# Reshaping a minibinder against a Clostridia UPF0122 protein

The surface this minibinder covers is a patch of helices and short loops on the UPF0122 protein GX028_00690 from Clostridia. Leucines and tyrosines form an oily stretch, bordered by polar and charged side chains. All structures and binding effects here are inferred by computation, not observed in experiments.

Target sequence: MQKPDIKPEHTEVCLWLDFYGQLLTDRTREVLELYYQEDMTLSEIAEELGISRQGVHDRIKQGTNNLGSYESKLKLVQRFIAQKELASGALKLLDENDIDSAREIISKLTDML

Starting binder: SSARFRRALAAVSSGKILAYAIIIRYGDTSPDELIELVRDELADADDADDDDDDDDEEIAEIEEIIDFVEAAKDPEFRAFLLRFLRRAL

A model of the two together, with the target as the first chain:
């Protein structure tokens, strides 16, 4: 897994921003938020912030790479997704009256917290 | 130690404190590895066409982020952050 062939998905970067945005400078975080969360174009962001279009491009590229490196090492998004999947599975088992299976998943969830 | 903790908290917003506490509590790294990771990610500047005149402010901001993460190396400050996280949740 040394070279991904595709860029991270838009929603994936939004999750990275939620967890790691405070480990970026304010300007880089602001650029990424406008780009990924507000869906602004590079030219719109450049005009909004009063910097060059190339500067916006560079901050998006570098900031997205920084977020990816944080997730690669810290794995908070992966952990969050795993917890949500376990919780959803437990609720489904409770709806089906499979109490013993639901108890096992909930026990696993408490070990993760 | 108490005065140091209060100064660190006053310099950082409560939203930043929560985010950092989550990273410190649940991140898959040791404190020393986290510090090195943050230093590595913030030290590599590739902003060739960014002609923003507030570079000094950004440098100061990077130092502030690194200082906060390094403060979490202190066991007393780290314990305070983790108690803060338990109460915030």
């Amino acid at each position: 897994m040394q070279k991904p062939d595709i860029k991270p998905e838009h929603t994936e970067v939004c999750l990275w921003l939620d967890f790691y945005g405070q480990l970026l400078t304010d300007r880089t975080r602001e650029v990424l938020e406008l780009y990924y969360q507000e869906d602004m174009t590079l030219s719109e962001i450049a005009e909004e912030l009063g910097i060059s279009r190339q500067g916006v491009h560079d901050r998006i590229k570098q900031g997205t790479n920084n977020l990816g490196s944080y997730e690669s090492k810290l794995k908070l998004v992966q952990r969050f997704i795993a917890q949500k999947e376990l919780a959803s599975g437990a609720l489904k088992l409770l709806d089906e009256n499979d109490i013993d299976s639901a108890r096992e998943i909930i026990s696993k969830l408490t070990d993760m917290l | 130690s108490s005065a140091r903790f209060r100064r660190a908290l006053a310099a950082v917003s409560s939203g930043k404190i929560l985010a950092y506490a989550i990273i410190i509590r649940y991140g898959d790294t040791s404190p020393d590895e986290l510090i090195e990771l943050v230093r590595d990610e913030l030290a590599d500047a590739d902003d060739a066409d960014d002609d923003d005149d507030d570079d000094d402010e950004e440098i100061a901001e990077i130092e502030e982020i690194i200082d906060f993460v390094e403060a979490a190396k202190d066991p007393e400050f780290r314990a305070f952050l983790l108690r803060f996280l338990r109460r915030a949740l």

At the start, the binder's second and third helices cover target Leu23, Tyr70 and Leu74, while an acidic loop and the fourth helix lie near target Thr25, Arg27 and Arg59. Each round modifies the current lead, the best design so far.

## Round 1: D49T, D52R and I62Y

Binding by the D49T, D52R, I62Y variant is predicted to trail far behind the starting design's. Loop residue Asp49 originally grazes the target, Asp52 pairs with target Arg27, and Ile62 rests on target Thr25. The variant cannot be placed reliably, so charge repulsion at 52 and crowding at 62 are only possibilities. The starting design stays.

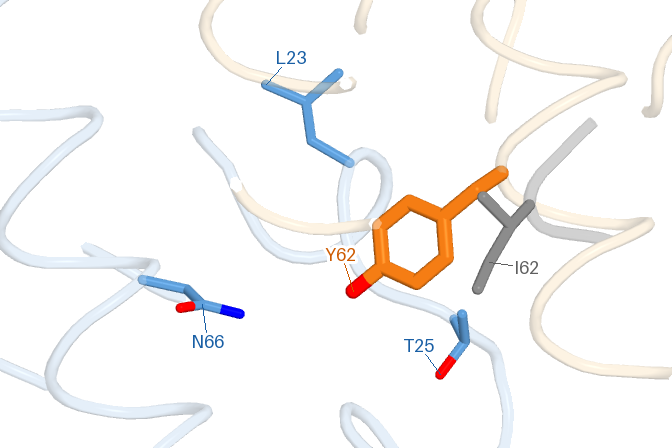
I62Y beside target Leu23, Thr25 and Asn66, with the old side chain gray, the new one orange and target residues blue. Throughout, dashed lines are the polar contacts of just the one model drawn; the text goes by what most predictions agree on, which may be fewer bonds.

## Round 2: E41Q

For this binder, E41Q is predicted to help binding. Glu41, in the third helix, hydrogen-bonds to target Asn66 and Ser69. Gln41 instead bonds to target Tyr70 and the Leu23 backbone, and lies against Leu24. A neutral amide can donate hydrogen bonds as well as accept them, which probably suits this partly oily site. The variant becomes the current lead.

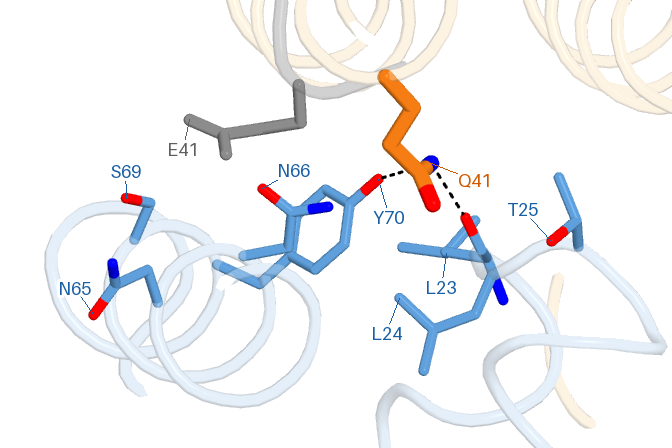
E41Q among target Leu23, Leu24, Asn66, Ser69 and Tyr70.

## Round 3: R25G, Y26F and E61Q

Judged against the current lead, R25G with Y26F and E61Q confers diminished predicted binding. In the second helix, Gly25 gives up a glancing contact with target Leu113, while Phe26 stays on target Arg79. Gln61 replaces a like-charge encounter with target Asp26 by a hydrogen bond. Glycine may loosen the helix, but no change is isolated and none is kept.

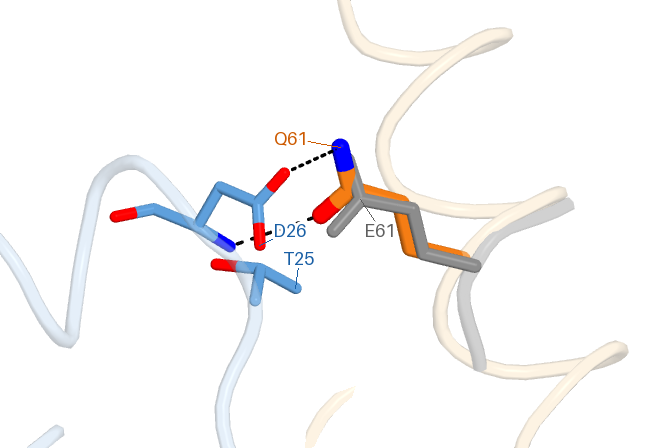
E61Q beside target Thr25 and Asp26.

## Round 4: T29A, A48L and E61Q

If you make T29A, A48L and E61Q, predicted binding goes up. Loop residue 29 leaves target Lys73 but stays on Leu74. Leu48 reaches target Arg59, where alanine had no lasting contact. Gln61 keeps its bond to the backbone of target Asp26 without the charge repulsion. E61Q also appeared in the previous round, so credit belongs to the trio, which joins the current lead.

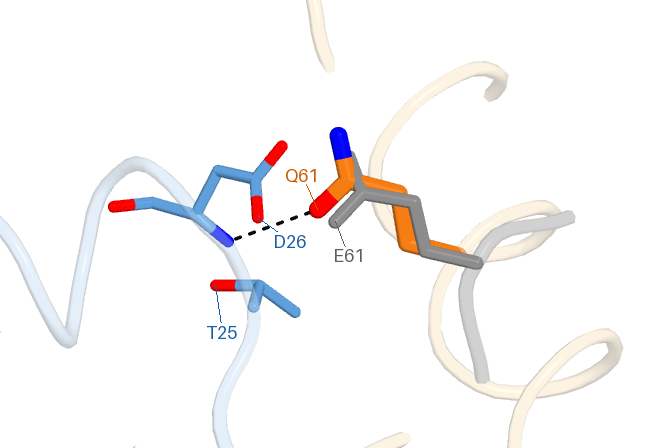
E61Q with target Thr25 and Asp26.

## Round 5: I23R, Y26R and D50E

The I23R, Y26R, D50E variant's predicted engagement with the target fades sharply. Binder Ile23 nestles among target Tyr20, Leu23, Leu74 and Leu76, Tyr26 lies on target Arg79, and Asp50 has no stable partner. No dependable binding arrangement emerges. Putting one positive charge into an oily cluster and another beside an arginine is a plausible cause. The set is dropped.

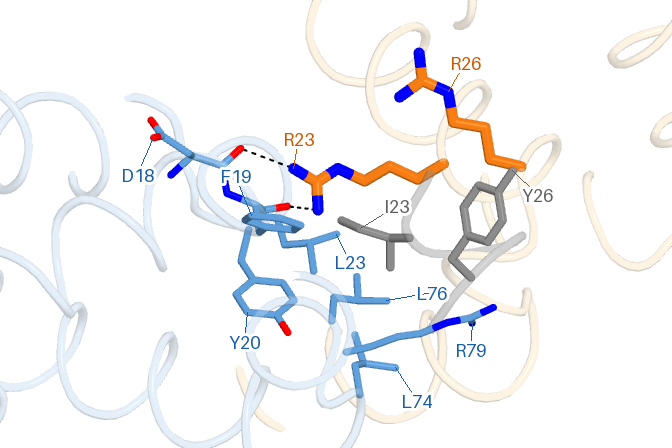
I23R and Y26R near target Tyr20, Leu23, Leu74, Leu76 and Arg79.

## Round 6: D50A

Predicted binding by the D50A variant resembles that of the current lead. Neither side chain holds a lasting contact from this loop position, so the charge seems dispensable here. Asp50 stays.

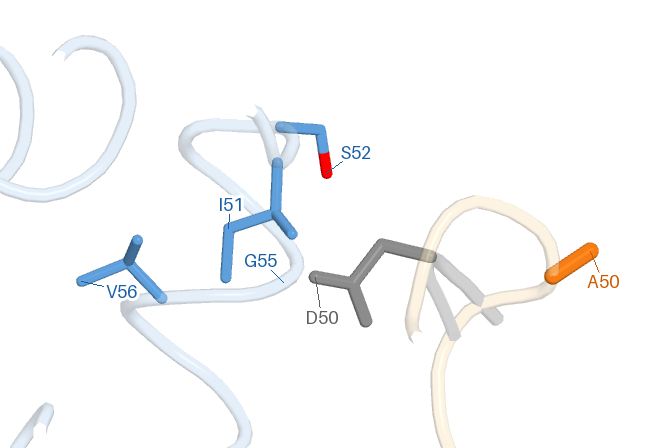
D50A near target Ile51, Ser52, Gly55 and Val56.

## Round 7: Q41K, D50S and E58D

For this binder, combining Q41K, D50S and E58D is expected to hinder binding. Lys41 touches target Asn66 and Tyr70 but loses glutamine's hydrogen bonds. Position 50 remains unengaged. Asp58 keeps the salt bridge to target Arg59 but loses a hydrogen bond to Thr25. Given round 2, position 41 is the likeliest cause. The current lead stands.

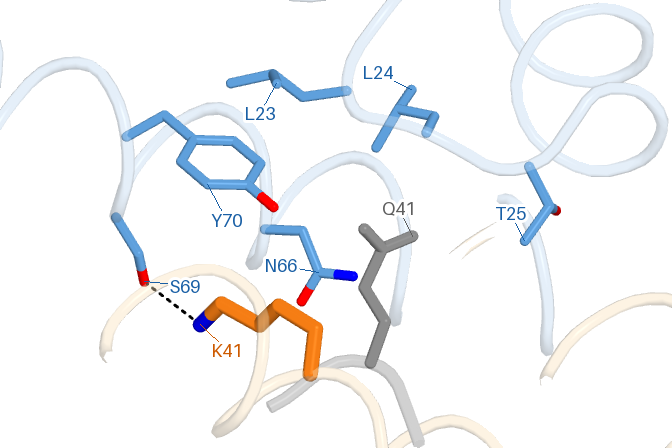
Q41K among target Leu23, Leu24, Asn66 and Tyr70.

## Round 8: E58D

Judged against the current lead, E58D confers essentially no change in predicted binding. The shorter acid in the fourth helix still touches target Thr25 and pairs with Arg59. Its lost hydrogen bond to Thr25 appears cheap, or is offset by new loop contacts, which strengthens the suspicion of Q41K. Glu58 stays.

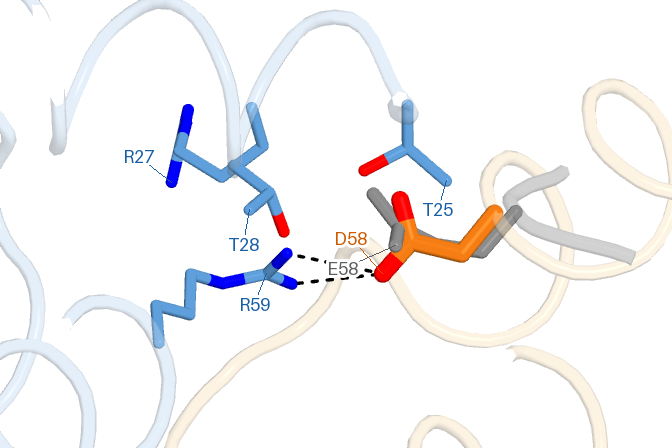
E58D with target Thr25, Arg27, Thr28 and Arg59.

## Round 9: Y26L, D28E and E33D

If you make Y26L, D28E and E33D, modelled binding goes down steeply. Leu26 only brushes target Arg79, where tyrosine lay against it. Glu28 keeps the backbone bond to target Leu74 but shifts its packing to Lys75. Asp33 loses glutamate's salt bridge to target Lys73. These losses may add up along one edge of the interface, and the set is discarded.

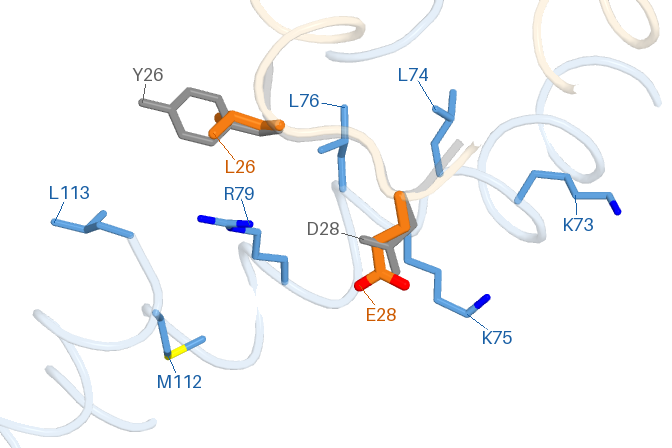
D28E and Y26L near target Lys73, Leu74, Lys75, Leu76 and Arg79.

## Round 10: D44Q, D50A and E58D

The D44Q, D50A, E58D variant's engagement with the target likely remains steady. In the third helix, Gln44 reproduces aspartate's packing on target Gln62 and hydrogen bond to Asn66, suggesting that no charge is needed. Ala50 stays unengaged, and Asp58 still pairs with target Arg59. Nothing is carried forward.

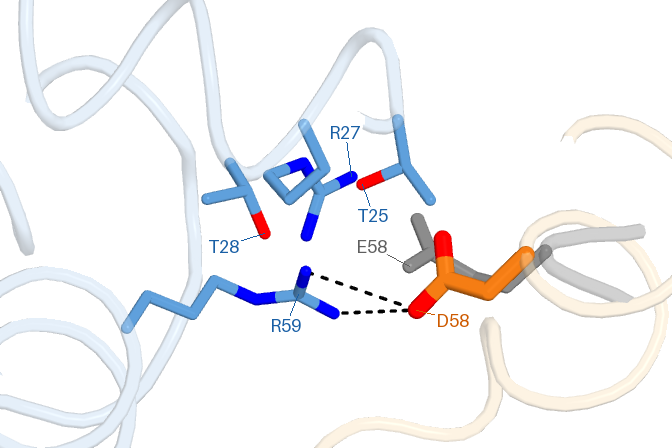
E58D near target Thr25, Arg27 and Arg59.

## Round 11: A19S, V38L, A45V and E64N

Predicted binding by the A19S, V38L, A45V, E64N variant surpasses that of the current lead. Val38, in the third helix, touches target Tyr70, whereas the longer Leu38 spans both Tyr70 and Leu23. Ser19 stays on target Gln22, Val45 newly grazes target Thr25, and position 64 remains unengaged. Binder Gln41 and Ala29 gain bonds to the target backbone, though Glu33 loses its salt bridge.

Fuller hydrophobic packing at 38 is an attractive explanation, but it is not tested alone. All four changes enter the current lead.

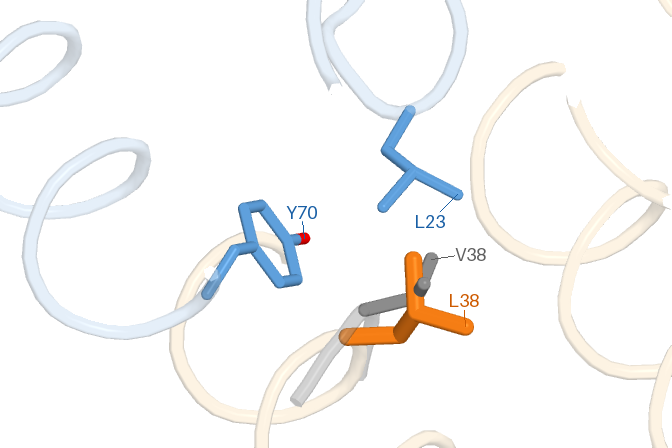
V38L beside target Leu23 and Tyr70.

## Round 12: Y26I

For this binder, Y26I is predicted to hinder binding. Ile26 keeps contact with target Arg79 and adds Leu76, but binder Ile23 loses target Tyr20 and binder Asp28 loses target Lys75. A branched side chain may substitute poorly for a flat ring against arginine and disturb its neighbours. Tyr26 stays.

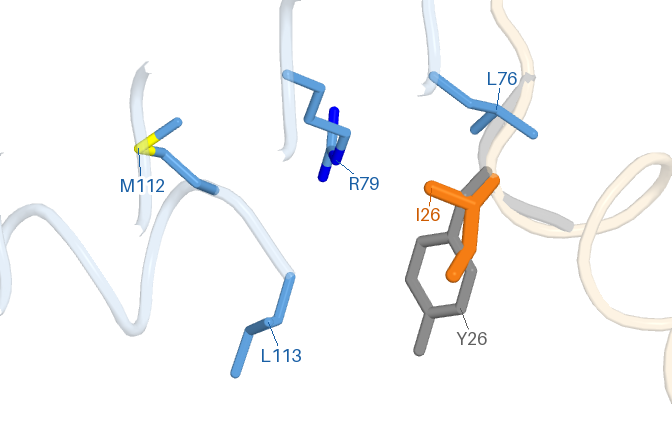
Y26I near target Leu76, Arg79, Met112 and Leu113.

## Round 13: K16Q, D28A and Q61K

Judged against the current lead, K16Q with D28A and Q61K leaves predicted binding about the same. Gln16 gives up lysine's salt bridge to target Asp26, while Lys61 forms one and inherits the unfavorable proximity to target Arg29. The two may cancel. Ala28 preserves aspartate's contacts, including the backbone bond to target Leu74. The set is not adopted.

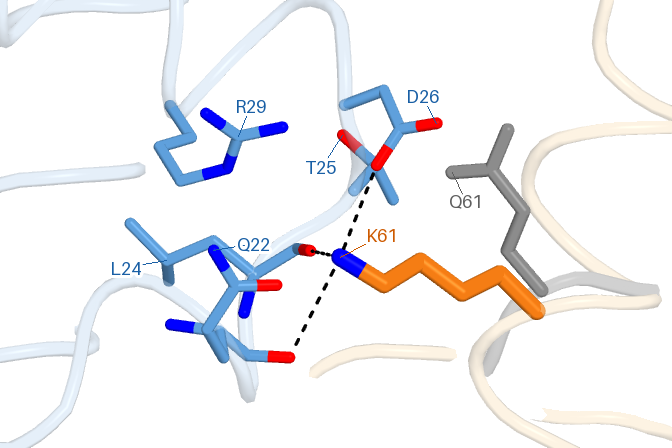
Q61K among target Gln22, Leu24, Asp26 and Arg29.

## Round 14: E58D

If you make E58D in this newer lead, predicted binding stays put. Again the hydrogen bond to target Thr25 disappears while the salt bridge to Arg59 survives, so either acid seems adequate. Glu58 remains.

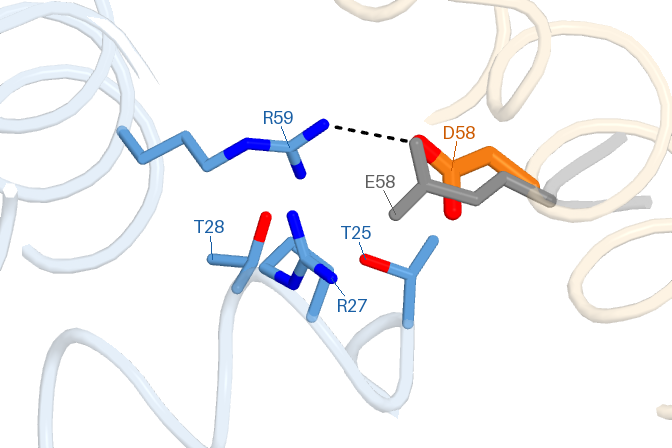
E58D beside target Thr25 and Arg59.

## Round 15: D44A

The D44A variant's engagement with the target likely holds steady. Alanine still touches target Gln62 but cannot hydrogen-bond to Asn66. That bond apparently adds little, perhaps because water can replace it. The current lead keeps Asp44.

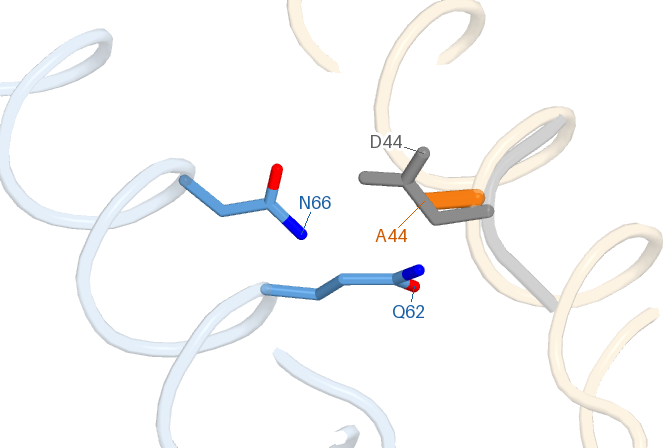
D44A beside target Gln62 and Asn66.

## Round 16: I22V

Computed binding by the I22V variant resembles that of the current lead. Ile22, in the second helix, only skims target Leu76, so valine's withdrawal presumably sacrifices little. Ile22 stays.

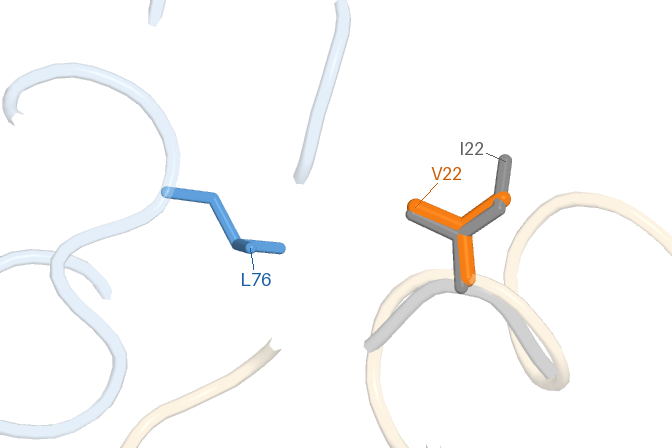
I22V near target Leu76.

## Round 17: L82A

For this binder, L82A is predicted to be binding-neutral. Neither residue engages the target from this position in the fifth helix, though that says nothing about the binder's own stability. Leu82 stays.

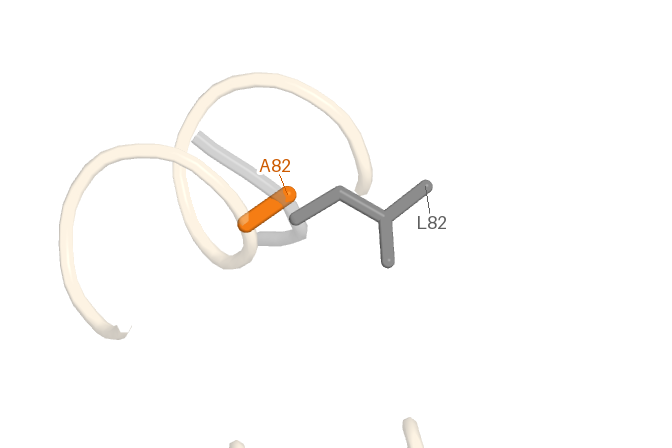
L82A, with no target residue close enough to be drawn.

## Round 18: A29T, L38V and Q41R

Judged against the current lead, A29T with L38V and Q41R confers diminished predicted binding. Thr29 loses the backbone bond to target Lys73, and Val38 no longer reaches target Leu23. Arg41 touches only target Asn66, giving up glutamine's bonds to target Leu23, Thr25 and Tyr70. Any of these losses could contribute, and the set is rejected.

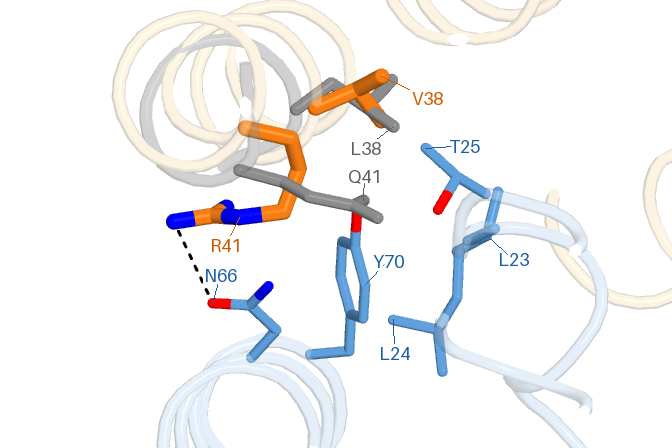
Q41R and L38V among target Leu23, Leu24, Thr25, Asn66 and Tyr70.

## What this target wants

The best design comes from round 11 and carries A19S, T29A, V38L, E41Q, A45V, A48L, E61Q and E64N. Its modelled interface is confident, and its predicted binding is far better than the starting design's.

Final binder: SSARFRRALAAVSSGKILSYAIIIRYGDASPDELIELLRDQLADVDDLDDDDDDDDEEIAQIENIIDFVEAAKDPEFRAFLLRFLRRAL

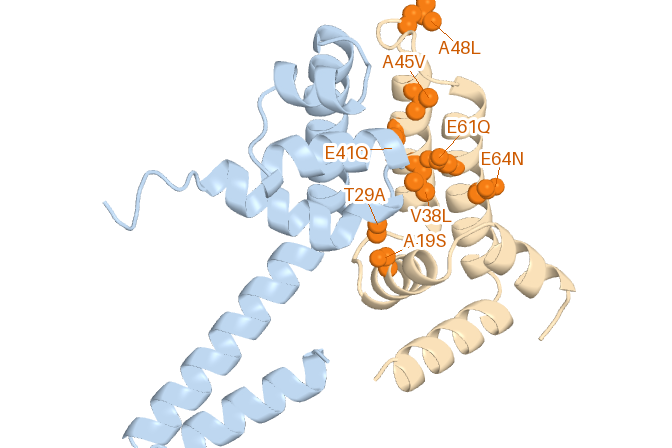
The final complex, with the target pale blue, the binder pale orange and side chains that differ from the start as orange spheres.

The predictions favor a hydrophobic core, with binder Tyr20, Ile23, Leu34, Leu37 and Leu38 covering target Leu23, Tyr70, Leu74 and their neighbours. Two preferences rest on single changes: glutamine over glutamate at 41, where the amide bonds to target Tyr70 and nearby backbone, and tyrosine over isoleucine at 26, against target Arg79. Ala29, Leu38, Leu48 and Gln61 are supported only as members of groups.

Around the core, the models favor backbone pairing from binder positions 28 and 29 to target Leu74 and Lys73, and acidic residues facing target Arg27 and Arg59. Either acid serves at 58, and positions 22, 44, 50 and 82 tolerate the smaller side chains tried.

The predictions argue against charge at 41 and replacement of Tyr26. With less certainty, because these changes came in groups, they also discourage arginine at 23 or 52, glycine at 25 and a bulky ring at 62.